Researcher: How does a binder grip a surface where exposed aromatic rings, which favor burial, lie among carboxylates, which favor water? That is the problem at this site on a Moraxella DUF4298 domain-containing protein.

The target: MQQKISHYQALYREWLALQADNDKLMANLHRQNAITDELSAFYFNHHGQSDWQRYYEALENGADVDLTTDGEYSVMSQDTLWDMFCDERAFYERLSKFAQNRLHDLNNK

The starting 85-residue minibinder: MLYMLIRAYKQEVARIKRSLKDPAKIKKIAAHMLRKLEKSGVKFDPELVELLKRVADSDDPEEILRNIKEFIRKFKEYVEEVESQ

The two are predicted to dock like this:
């Protein structure tokens, strides 16, 4: 009896600790969403050529701009922002599937 | 994800139309459009994809221009159909 109760108590303690990490994840996702919205407004324009496309074509034509980074890919690279939008979509599709599967399991207990 | 790809392709088509004297640049743009499609995972119109592949794989300037002009025409029809729904 004591050993089993101690085991389940330890499991619950771990569950609570993991929940705190999940709260941090949710905050990070909210911040990433805001960042993506701002970058999306730069990359996609409402009318005609986006600011990103205009800057990209200026760089192709020799505009002298410092594109130095801290080790990450440049946002003015032709693939950086597109890949970010695709990766974010894929992440949310995985997260949505994960959540739906868990809820299905819980509803069938 | 399809609407994002269409928006990106509209910008690339506009860029292609500004570059019709430069088949080598058009070839590079078509290859880049195919890379965007692959990364996105979108199931896109196979006829349009085939036209882009013919452009990206060609070394013949006249073949590049012929196929990209056909792509532009069919892409416009495709977008009009999608946006009418």

Modeller: Every structure and outcome here is a computed prediction, not an assay result. Swapped residues are the binder's, and the partners they touch are the target's.

Researcher: What is expected of M1E, R7L and S40V? M1 rests on W82, C86 and R89, R7 lies against F44, and S40 grazes W82 and C86.

Modeller: Binding is likely comparable, so the start remains the baseline. L7 touches F44 and H46, and V40 settles against W82 and C86. E1 keeps only R89 and nears the like-charged E93, perhaps cancelling those gains.

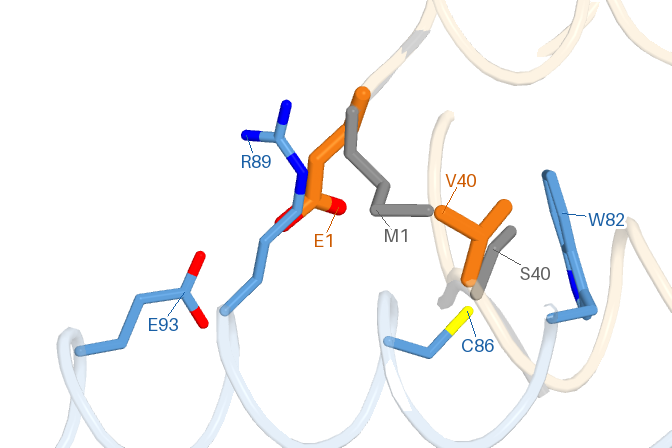
M1E and S40V near target W82, C86, R89 and E93, with old side chains gray, new ones orange and target residues blue. Only one of the repeated predictions is pictured each time, with dashes for its possible hydrogen bonds; the discussion ignores those that don't recur across predictions.

Researcher: Is R15M, R18T and R35K better, worse or equivalent? These arginines form salt bridges with E60, E57 and the D79/D83 pair, respectively.

Modeller: A worse binder is predicted. Of those bridges, only the one to D79 survives, so lost charge pairing is a plausible cause.

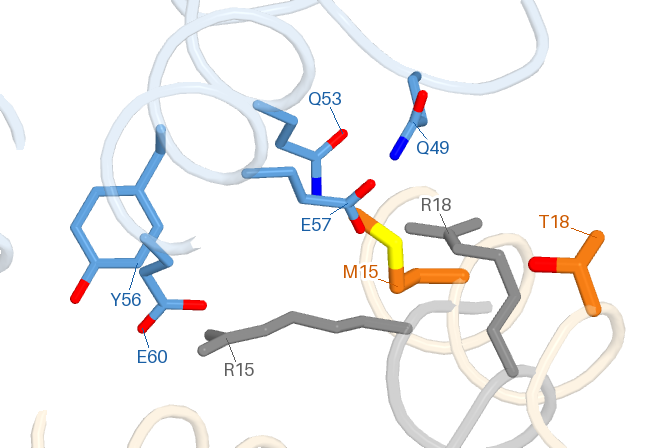
R15M and R18T near target Q53, Y56, E57 and E60.

Researcher: Are M1F, A8K and R35A worth making? M1 and A8 both touch W82, while R35 pairs with D79 and D83.

Modeller: Probably not; binding is predicted to fall. K8 gains a hydrogen bond to Y43, but F1 leaves W82 and A35 reaches neither aspartate, which may outweigh it.

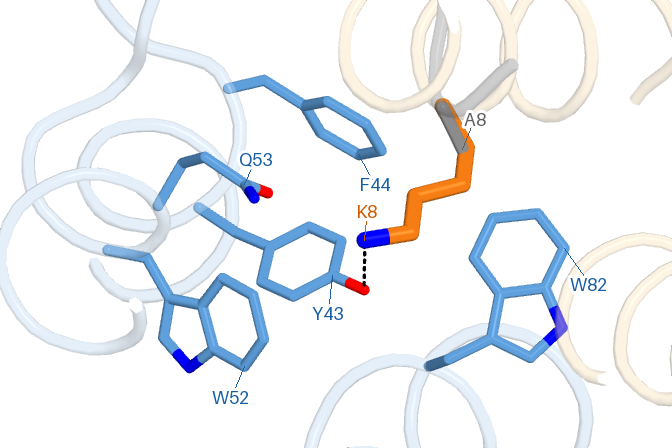
A8K near target Y43, F44 and W82.

Researcher: What happens with M4V, Q11H and R18Q? M4 nestles among F44, W82 and F85, Q11 hydrogen-bonds to S50, and R18 pairs with E57.

Modeller: Predicted binding deteriorates. The shorter V4 misses F85, H11 turns to Q53, and Q18 only brushes E57. Any of these could contribute.

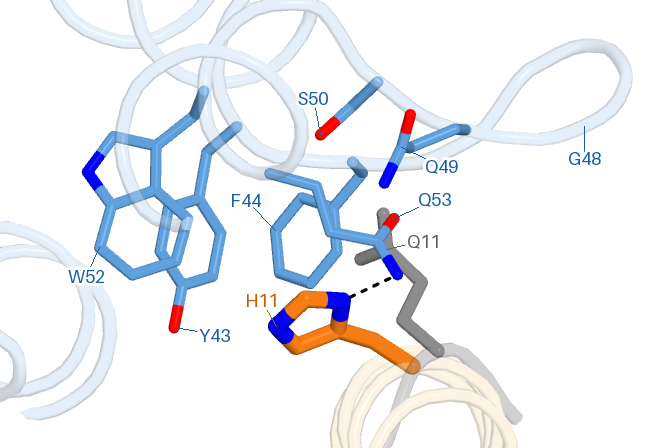
Q11H near target Q49, S50 and Q53.

Researcher: How should M4E, H32A and R35I compare with the baseline? M4 touches the aromatics, H32 hydrogen-bonds to D79 and the Q78 backbone, and R35 bridges to D79 and D83.

Modeller: Binding is expected to be severely impaired. The mutant has no reliable placement, so its contacts are unknown. A carboxylate among aromatic rings is plausibly costly, as is removing the aspartates' partners.

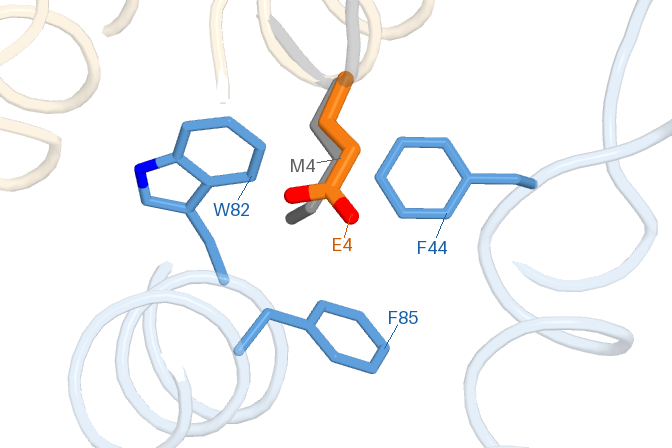
M4E, overlaid on the baseline's pose, near target F44, W82 and F85.

Researcher: How do you rate R7E, A14G and K21G? R7 leans on F44; A14 in the first helix and K21 in a loop have no lasting partner.

Modeller: A better binder is predicted, and it becomes the baseline. E7 still touches F44, while binder Q11 adds contacts with G48, Q49 and S50. Neither glycine engages the target. A closer fit to that target loop may help, but no single swap can take the credit.

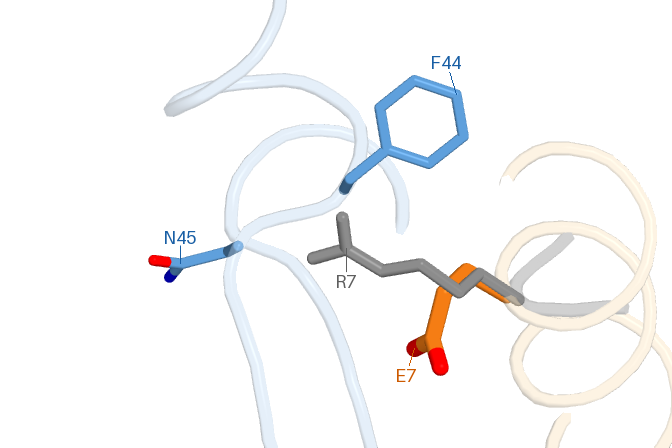
R7E near target F44 and N45.

Researcher: Would R15L and R18H pay off? R15 lies on Y56 and pairs with E60, and R18 pairs with E57.

Modeller: Probably not; a large fall in binding is predicted. L15 touches E57 and H18 loses contact, apparently leaving both glutamates short of polar partners.

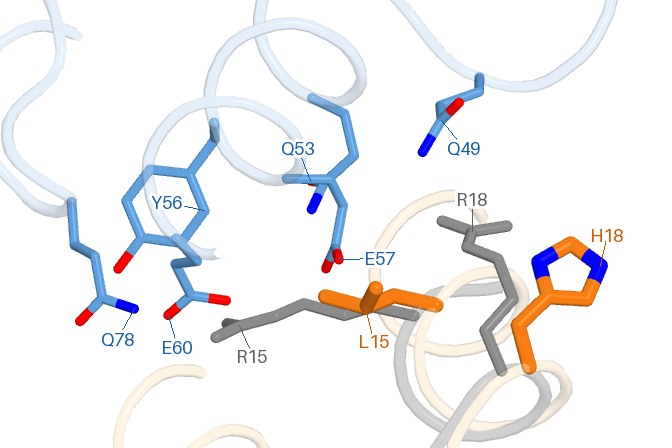
R15L and R18H near target Y56, E57 and E60.

Researcher: What do R18Y and K39D do to binding? R18 pairs with E57, while K39, on the second helix, lies across W82, D83 and C86 and bridges to D87.

Modeller: It is expected to deteriorate sharply, and no trustworthy bound arrangement emerges. Both positive charges go, and D39 may be repelled by target D83 and D87.

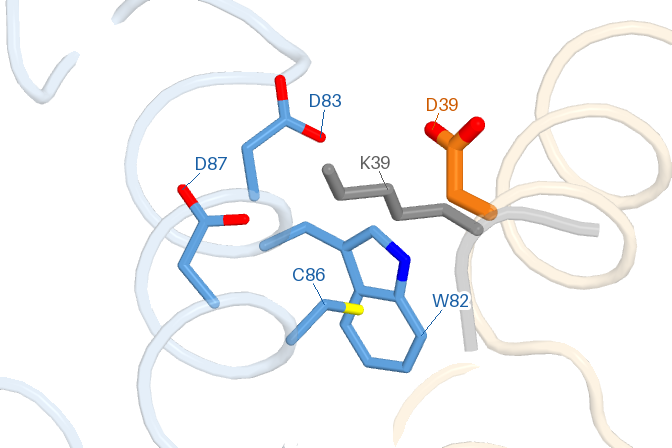
K39D near target W82, D83, C86 and D87.

Researcher: What is the outlook for Q11H, R18Q and K39R? Q11 holds the loop from G48 to S50, while R18 and K39 bridge to E57 and D87.

Modeller: Likely impaired binding, by the prediction. R39 adds a bridge to D83 but leaves W82, H11 trades the loop for Q53 and E57, and Q18 disengages. The added bridge seems too little compensation.

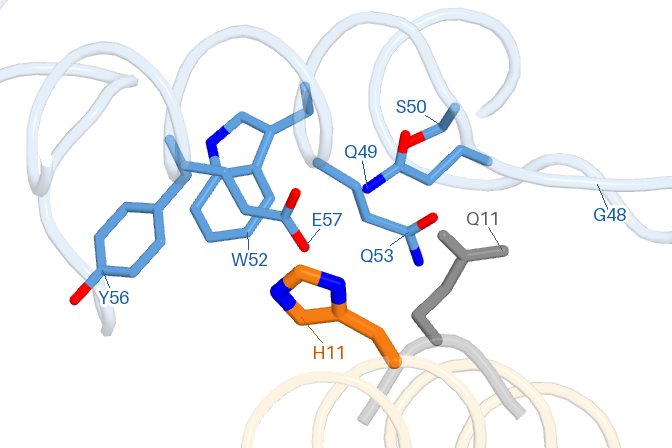
Q11H near target G48, S50, Q53 and E57.

Researcher: Better, worse or level with M1F, R18A and H32Y? M1 touches W82, C86 and R89, R18 pairs with E57, and H32 meets Q78 and D79.

Modeller: A much worse binder is predicted. Y32 hydrogen-bonds to the Q78 backbone instead of D79, F1 misses W82, and A18 cannot reach E57. These scattered losses may add up.

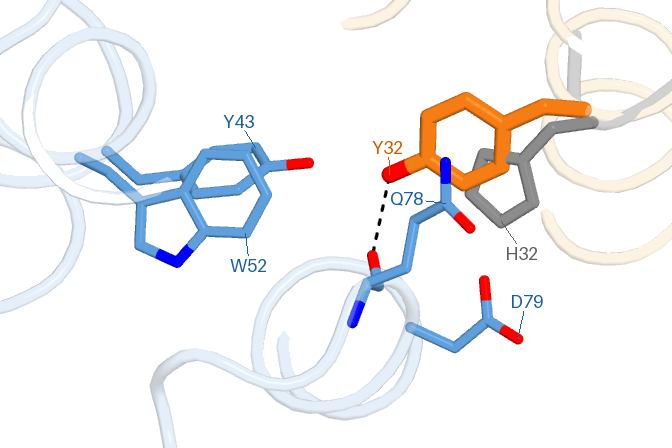
H32Y near target Q78 and D79.

Researcher: Are M4A and H32K worthwhile? M4 spans F44, W82, F85 and R89, and H32 rests on Q78 and hydrogen-bonds to D79.

Modeller: Probably not; weaker binding is expected. A4 retains only W82, and K32 only Q78. Alanine seems too small to cover the aromatics, and a positive charge does not guarantee a salt bridge.

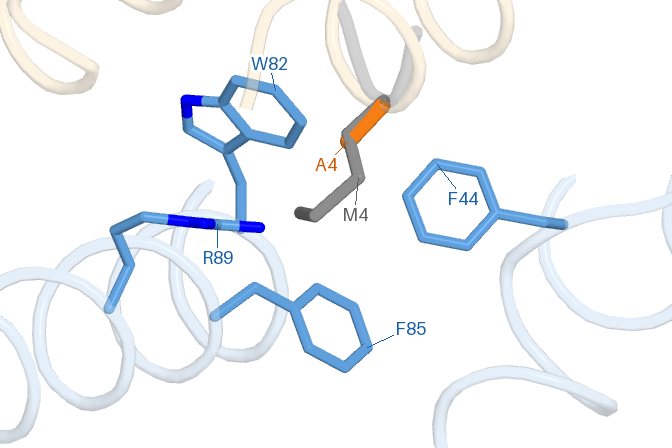
M4A near target F44, W82, F85 and R89.

Researcher: How does binding respond to M4K, R15A and K25I? M4 covers the aromatics, and R15 and K25 both pair with E60.

Modeller: It probably deteriorates, as modelled. K4 misses F85, and both bridges vanish, although binder K28 picks up E60. Placing a charge on the hydrophobic patch may also hurt.

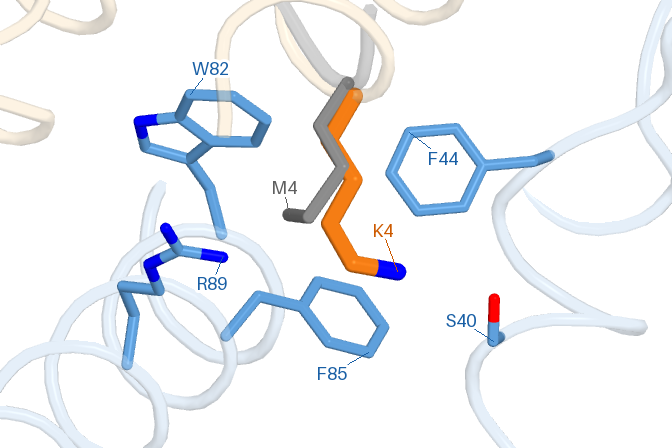
M4K near target F44, W82, F85 and R89.

Researcher: Where do R15H and E80A stand against the baseline? R15 meets Y56 and E60, while E80, on the fourth helix, has no stable target contact.

Modeller: Predicted binding improves, and both swaps carry forward. H15 hydrogen-bonds to Q53 and E60 and lies against Y56 and E57. Its ring may suit this spot by combining packing with polar bonds, unlike methionine, leucine or alanine, though E80A could also contribute.

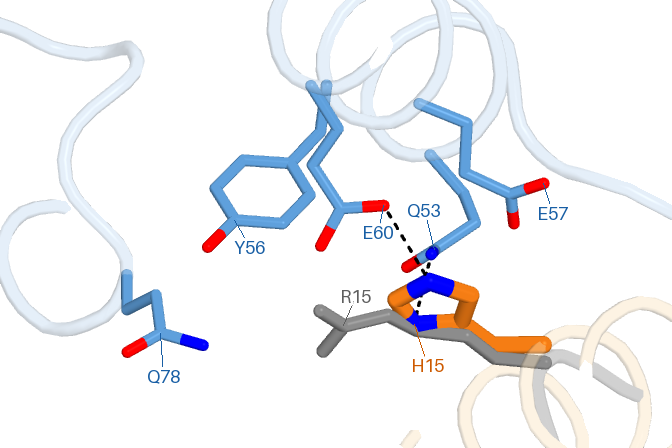
R15H near target Q53, Y56, E57 and E60.

Researcher: What is the verdict on M1H, A8F and R18K? M1 touches W82 and R89, A8 faces W82, and R18 meets Q49 and E57.

Modeller: A far worse binder is predicted, with no dependable pose. Phenylalanine might crowd target W82, and lysine may not match arginine's reach, but both ideas are conjecture.

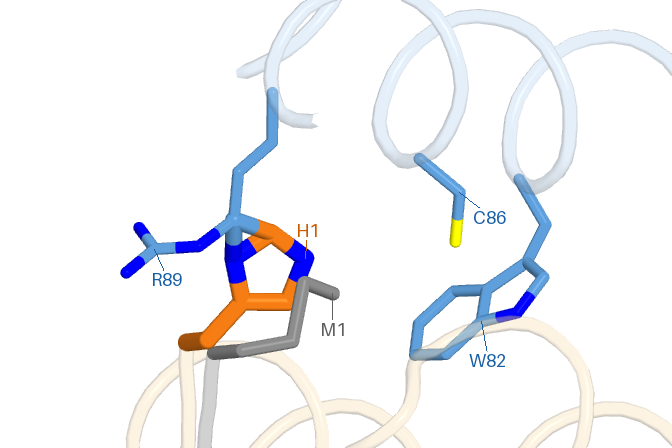
M1H near target W82, C86 and R89.

Researcher: Are E12D, K17E and K25R worth it? E12 and K17 have no steady partners, and K25 bridges to E60.

Modeller: Probably, yes. A gain in binding is predicted, making this mutant the baseline. R25 keeps the bridge, presses against E60 and hydrogen-bonds to N61, while binder E7 picks up H46. Arginine's broad guanidinium group may help by serving neighboring residues at once. D12 and E17 stay off the target, but their effects cannot be separated out.

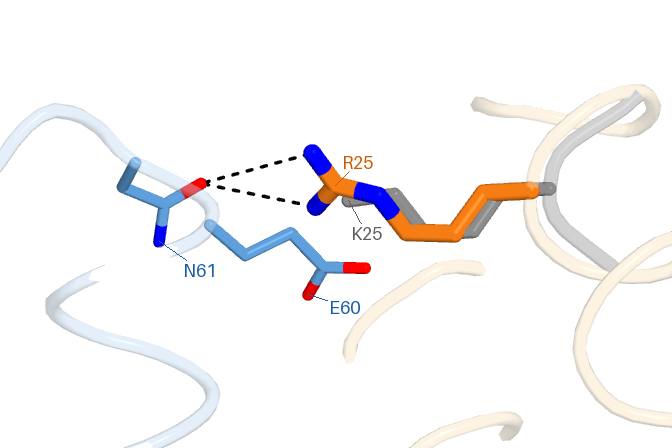
K25R near target E60 and N61.

Researcher: What happens with E7L, R18L and R35M? E7 meets F44 and H46, R18 pairs with E57, and R35 with D79 and D83.

Modeller: Computed binding deteriorates greatly. L7 keeps the packing but not the hydrogen bond to H46, the arginines' bridges disappear, and binder Q11 loses much of its hold on the loop. Hydrophobic side chains seem poor partners for these acids.

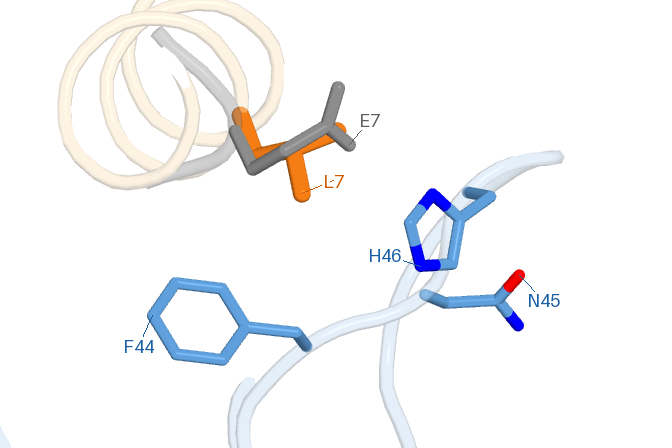
E7L near target F44, N45 and H46.

Researcher: Which design is best overall?

Modeller: The one carrying R7E, E12D, A14G, R15H, K17E, K21G, K25R and E80A. It is predicted to bind far better than the start, with a confidently modelled interface.

Its sequence: MLYMLIEAYKQDVGHIERSLGDPARIKKIAAHMLRKLEKSGVKFDPELVELLKRVADSDDPEEILRNIKEFIRKFKEYVAEVESQ

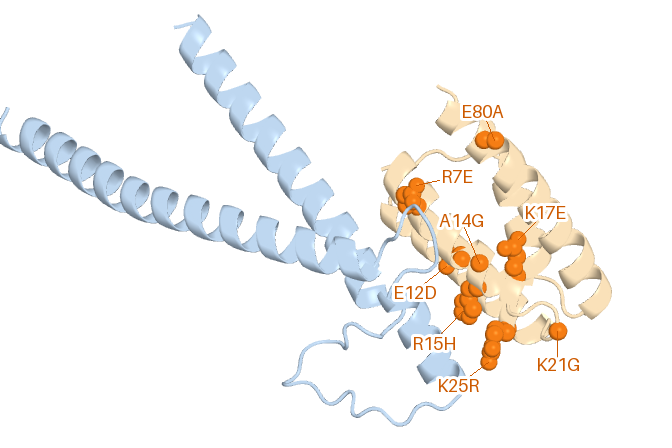
The whole final complex, with the target pale blue, the binder pale orange and side chains that differ from the start as orange spheres.

Researcher: So what does this target want from a binder?

Modeller: The predictions favor a hydrophobic center with polar flanks. On the first helix, a long nonpolar M4 covers target F44, W82 and F85, with L5 and a small A8 against W82. Binder Q11 hydrogen-bonds to the target loop's backbone, and E7 and K10 engage its H46.

Along the acidic surface, they favor binder H15 and R25 at target E60, R18 at E57, H32 at D79, R35 at D79 and D83, and K39 at D87. Every mutant replacing R18, R35, M4 or H32 fares worse, though these swaps never come alone, so each position's importance is inferred.

They disfavor shortening or charging position 4, enlarging position 8, histidine at 11, an acid at 39, and nonpolar replacements for the partners of the target's carboxylates.